Target, RNA 2',3'-cyclic phosphodiesterase from Intrasporangiaceae: MRAFVAVLPPDAAVVDLDDFLEPRRDVEGPRWSPPGQWHVTLAFLADVPEYVVEPLVEAVGAAAARHPRSRLALAGGGCFPDVTSARLLWAGVDGGDALTPLAHGVRMACAHAGGAPDGGRFRPHLTLARFPRPVEASRWVRVLDTYRGPSWEAAEVVVVQSHLPRERGHRPRHDVLARLPLGAGGVSPPRPS

Starting nanobody, numbered sequentially along its chain: QVQLQESGGGLVQAGGSLRLSCAASEHTSSFFAIGWFRQAPGKEREFVAAIFFNEDFTYYADSVKGRFTISRDNAKRTQYLQMSSLKPEDTAVYYCAASEDFGGLLREESYGYWGQGTQVTVSS

All structures and binding outcomes described here are computed predictions, not measurements.

## Variant 1

T28→D/F57→L is predicted to strengthen binding relative to the starting nanobody. In CDR2, F57 rests against target P81 and R87, whereas the smaller leucine lies against R87 and L88. In CDR1, T28 only grazes target G119 and G120, and the aspartate has no stable partner. Nearby, binder D56 trades its packing against target F44 for a backbone hydrogen bond to R130, and binder N74 reaches target P117. Leucine may fit its patch better, although the effects of the two swaps cannot be separated. This variant becomes the template, the design on which further swaps are made.

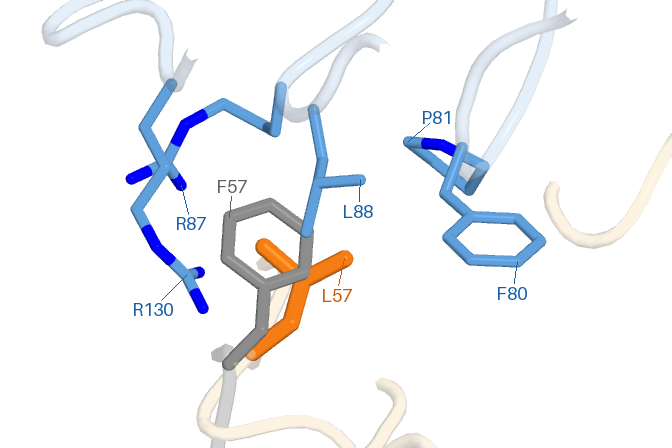
F57→L with the old side chain in gray, the new one in orange, and target F80, P81, R87, L88 and R130 in blue. Throughout, dashed lines are the polar contacts of just the one model drawn; only those that persist from model to model count as bonds in the text.

## Variant 2

N54→D/F102→P ranks far worse than the template, and no reliable binding mode emerges. In the template, N54 of CDR2 makes a backbone hydrogen bond to target D118, and F102 of CDR3 sits against target F80, W90 and R123. Aspartate would bring a negative charge close to D118, while proline removes the aromatic ring and constrains the loop. Either could be responsible, and neither is kept.

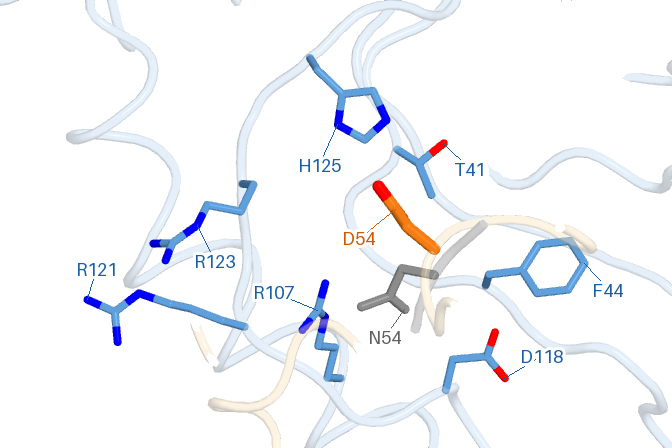
N54→D with surrounding target residues, including F44, D118, R121 and H125.

## Variant 3

F52→M/Y59→W/F102→Q is expected to help. In CDR2, position 52 moves its contact from target P81 to F80. W59 keeps the tyrosine's packing against target P81 and R87 but gives up P134 and a hydrogen bond to S85. In CDR3, Q102 leaves target W90 and R123, stays against F80, and hydrogen bonds to the backbone of C79 and P81, which a phenyl ring cannot do.

Binder E55 also gains contact with target L88, while binder D56 and L106 lose their links to R130 and P81, respectively. Pairing an amide with exposed target backbone plausibly contributes, but this variant isolates none of the swaps. All three enter the template.

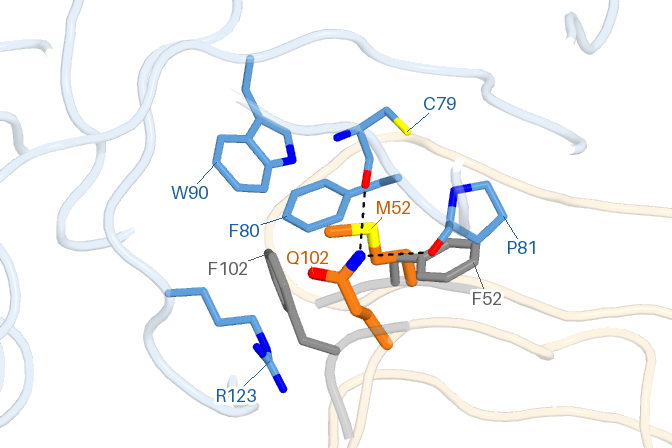
F102→Q and F52→M beside target C79, F80, P81, W90 and R123.

## Variant 4

Reversing one of those swaps, W59→Y, is predicted to weaken binding sharply. Tyrosine recovers the contacts with target S85 and P134 but no longer covers P81, and the nanobody shifts. In CDR1, F31 loses its backbone bond with target R121, and F32 comes away from F80 and R123. New contacts, including a salt bridge from binder R77 to target D118, do not compensate. This single swap shows that W59 matters in the present template, perhaps because its broad ring against P81 and R87 steadies the whole pose. Tryptophan stays.

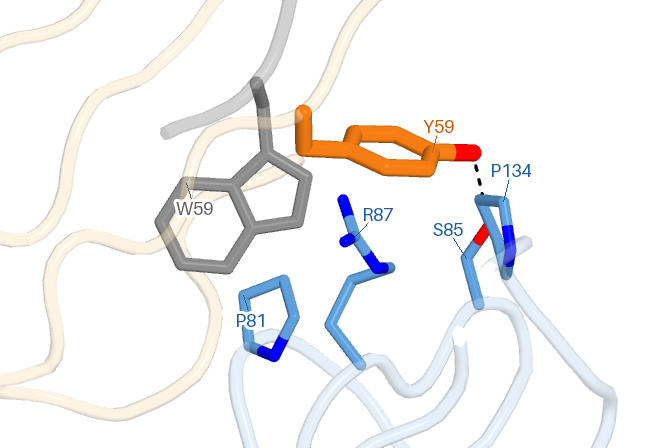
W59→Y with target P81, S85, R87 and P134.

## Variant 5

The predicted effect of F32→K/T58→R/E100→Q is strongly negative. Binder F32 normally lies against target F80 and R123. In the shifted pose, the lysine instead runs along target G119 to R121, bonding to the G119 backbone but approaching the like charge of target R107. Binder R58 simply preserves a backbone bond to target R87, and Q100 in CDR3 gains contacts with G120 and R121. Meanwhile, binder F31, F53 and N54 lose contacts with the target's D118–R121 loop. Lost aromatic packing and charge repulsion are plausible causes, though the other swaps may share the blame. The template is unchanged.

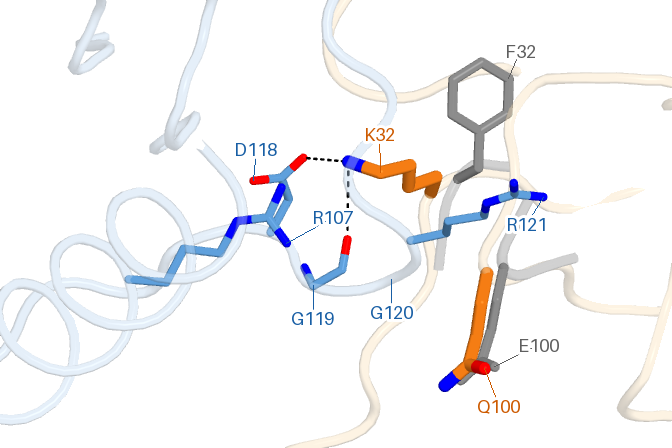
F32→K and E100→Q near target R107 and D118 to R121, with the old binder laid onto the new pose.

## Variant 6

F31→Y/L57→V is expected to be a weaker binder. F31 in CDR1 pairs its backbone with that of target R121, whereas the tyrosine only brushes G120 and R121. In CDR2, valine keeps the contact with target R87 but loses L88, probably because it is shorter than leucine. Each position thus gives up an interaction, and both swaps are dropped.

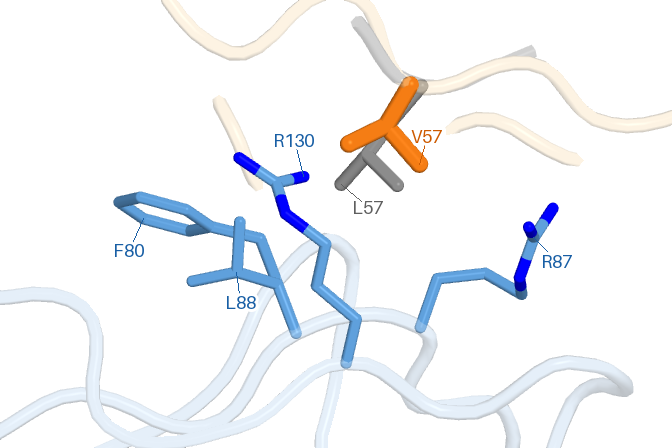
L57→V with target F80, R87, L88 and R130.

## Variant 7

S29→A/F53→H/N54→Q is expected to hurt substantially, and the nanobody cannot be placed with confidence. Binder S29 has little contact to lose. F53, however, lies over target G119 and G120, and N54 hydrogen bonds with D118 and the G119 backbone. Glycines allow a close approach to the main chain, so a more polar ring or a longer amide may spoil a snug fit. None of the swaps is retained.

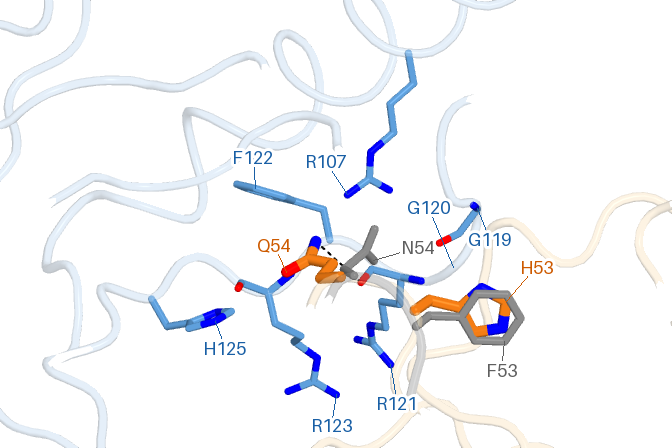
N54→Q and F53→H with target R107, G119 to R123, and H125.

## Variant 8

F31→I/F32→S/L57→F ranks far below the template and yields no dependable pose. The swaps remove both CDR1 phenylalanines: F31, whose backbone bonds with target R121, and F32, which covers target F80 and R123. They also return the starting ring to the site beside target R87 and L88. Serine is probably too small to replace the F32 packing, a reading consistent with variant 5, although neither variant tests that position alone. The template stands.

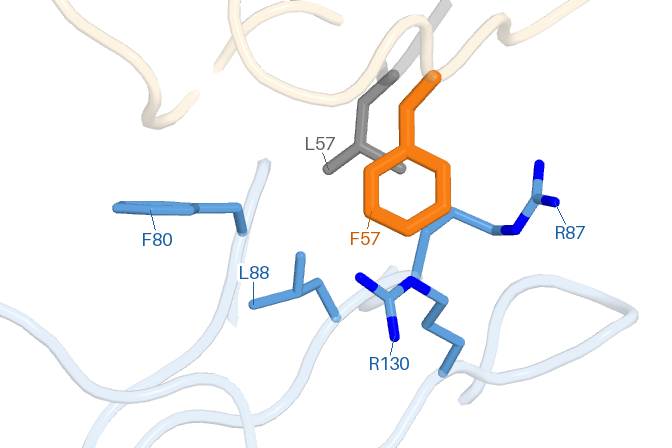
L57→F next to target F80, R87, L88 and R130.

## Variant 9

D28→S ranks about level with the template. The CDR1 aspartate has no persistent target contact here, and serine only skims target G120. This side chain appears to contribute little at the edge of the interface, and D28 remains.

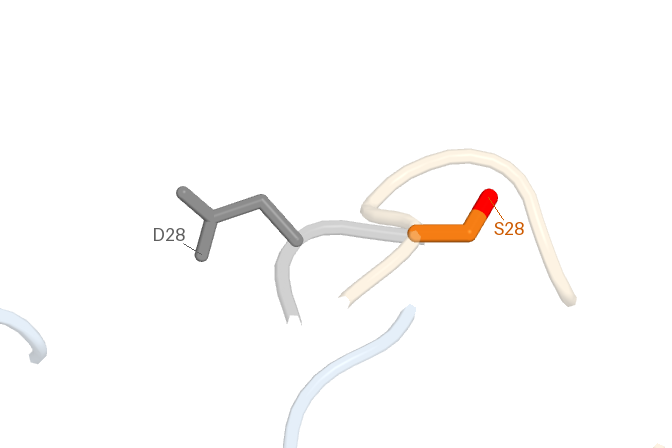
D28→S with the old binder laid onto the new pose and no target residue near enough to draw.

## Variant 10

L57→W/Q102→M is predicted to weaken binding greatly, leaving no trustworthy model of the complex. Tryptophan may be too bulky for the place that binder L57 occupies against target R87 and L88. Methionine is close to glutamine in size but lacks the amide suited to bonding with the backbone of target C79 and P81. Both explanations rest on the template's contacts, and neither swap is adopted.

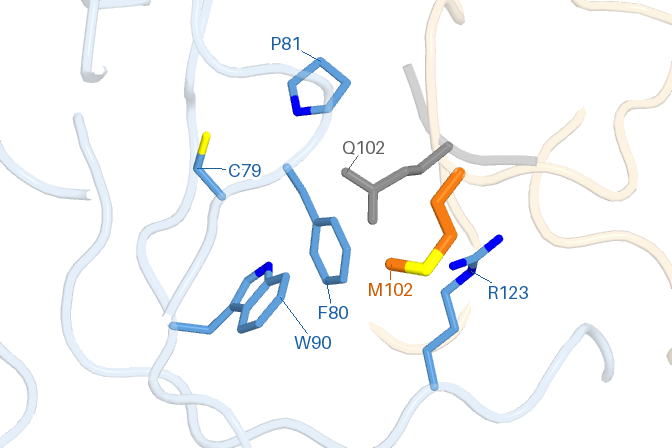
Q102→M with target C79, F80, P81, W90 and R123, the variant laid onto the earlier design's pose.

## Variant 11

For S30→G/F53→I/Q102→S, the predicted effect is negative. Binder position 30 stays marginal, and isoleucine preserves the packing over target G119 and G120. S102 still touches target F80 and finds a hydrogen bond to R123, but loses the bonds to the C79 and P81 backbone, presumably for lack of reach. Target D118 also loses both its hydrogen bond with binder N54 and its salt bridge with framework R72. These polar losses may explain the decline, and the template is kept.

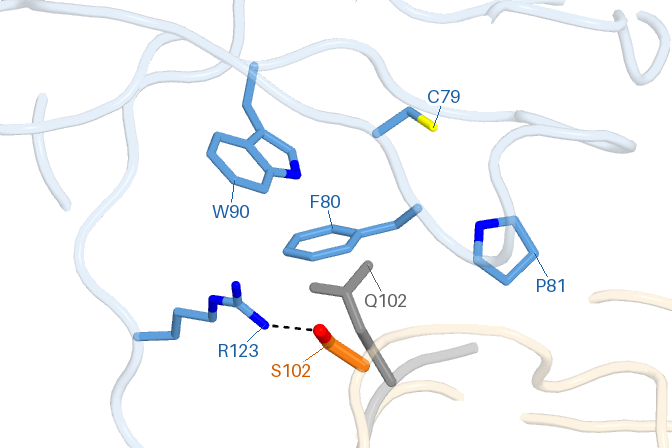
Q102→S among target C79, F80, P81, W90 and R123.

## Variant 12

D101→K is expected to give a stronger binder. Neither residue at this CDR3 position makes a lasting contact with the target, so the contacts do not explain the gain. K101 joins the template.

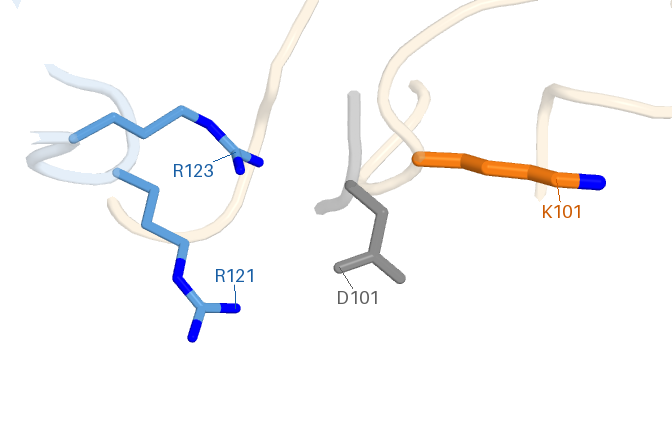
D101→K with target R121 and R123.

## Variant 13

D28→T/N54→S ranks much worse. In the updated template, binder D28 pairs its backbone with target G120, and threonine reduces this to a glancing touch. Binder S54 loses the asparagine's bonds with target D118 and G119 and merely grazes R121. Aspartate, glutamine and serine at position 54 all accompany large declines, which suggests that asparagine's length and neutral amide suit this loop, although each is tested alongside other swaps. D28 and N54 stay.

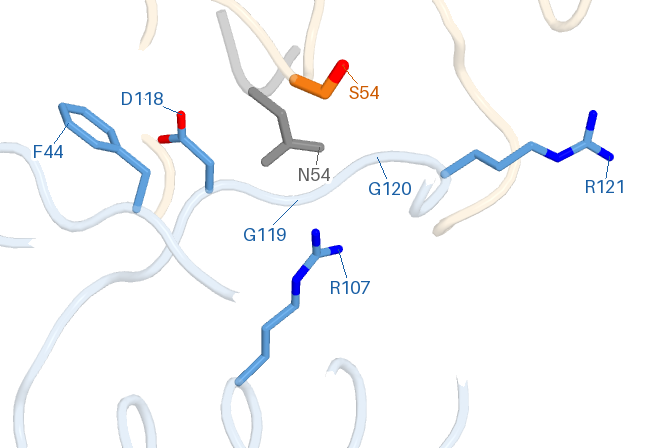
N54→S with target F44, R107 and D118 to R121.

## Variant 14

S30→D is predicted to leave binding essentially unchanged. The CDR1 serine lightly touches target R121, and aspartate does little more, skirting G120 and R121 without forming a salt bridge. Binder Q102 loses some packing against target P81. Placing an acid near an arginine is evidently not enough here, and the template keeps S30.

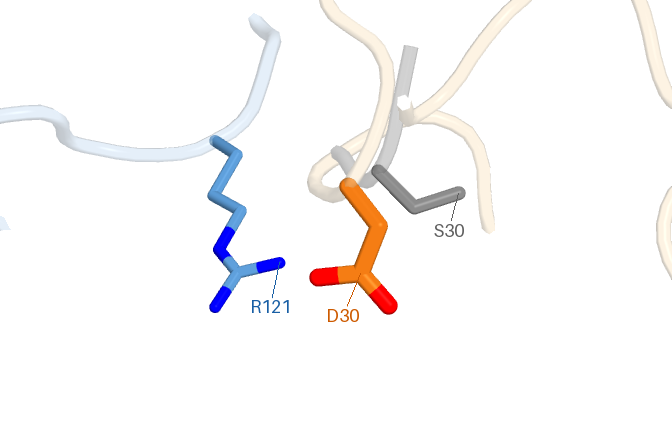
S30→D beside target R121.

## Variant 15

G104→S is expected to help. In CDR3, the glycine's backbone hydrogen bond to target D82 gives way to a faint contact, and binder Q102 loses packing against target P81. Binder E100, however, gains a backbone hydrogen bond to target R123. Serine is less flexible than glycine and may settle the loop in a more favorable shape, but the contacts alone do not clearly account for the result. The swap is kept.

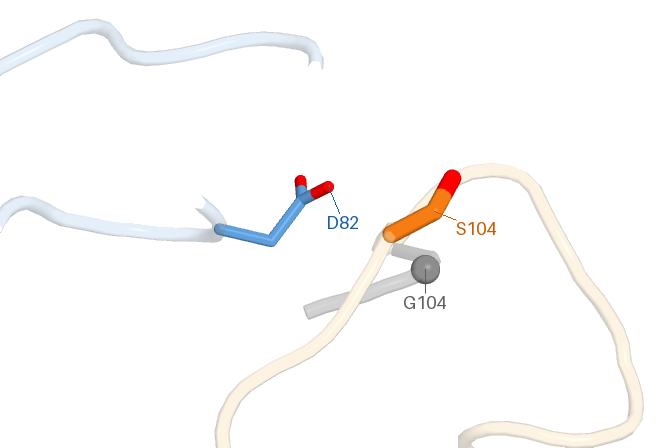
G104→S beside target D82.

## Final design

Variant 15 is the best design overall and ranks far better than the start, with a confidently predicted interface. It carries T28→D/F52→M/F57→L/Y59→W/D101→K/F102→Q/G104→S.

Final sequence: QVQLQESGGGLVQAGGSLRLSCAASEHDSSFFAIGWFRQAPGKEREFVAAIMFNEDLTWYADSVKGRFTISRDNAKRTQYLQMSSLKPEDTAVYYCAASEKQGSLLREESYGYWGQGTQVTVSS

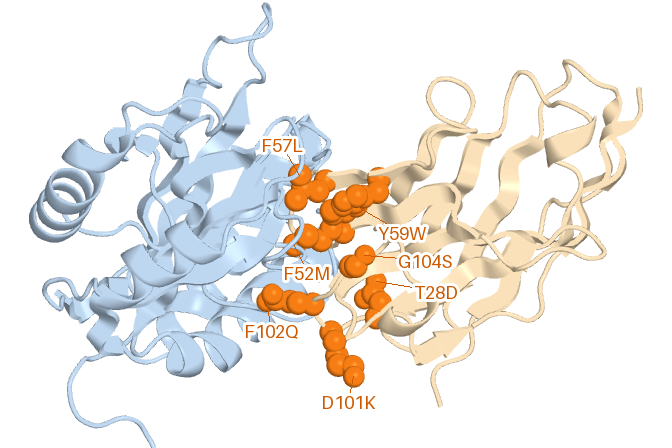
The final complex, with the target in pale blue, the binder in pale orange and the side chains that differ from the start as orange spheres.

## What the predictions favor

The predictions favor a binder that combines nonpolar packing around target F80, P81, R87 and L88 with hydrogen bonds to exposed target backbone. Binder F32, M52, L57 and W59 supply the packing. Tryptophan at 59 has the most direct support, while combined swaps point to an aromatic ring at 32 and a medium-sized aliphatic chain at 57. At 102, they favor an amide long enough to reach the backbone of target C79.

Along the target's D118–R121 loop, the preferred arrangement has binder F53 over the glycines, N54 bonded to D118 and G119, and framework R72 and N74 also engaging D118. The backbone of binder residues 28, 29 and 31 pairs with target G120 and R121. Binder E55 and D56 form salt bridges with target R130 and R2, though neither is varied. K101 and S104 are each favored despite little direct contact, whereas the single swaps at 28 and 30 make little difference.

The changes to avoid are a return to tyrosine at 59 and, on the less certain evidence of combined swaps, replacing F31, F53 or N54, putting a charged or small polar residue at 32, making 57 shorter or bulkier than leucine, and removing the amide at 102.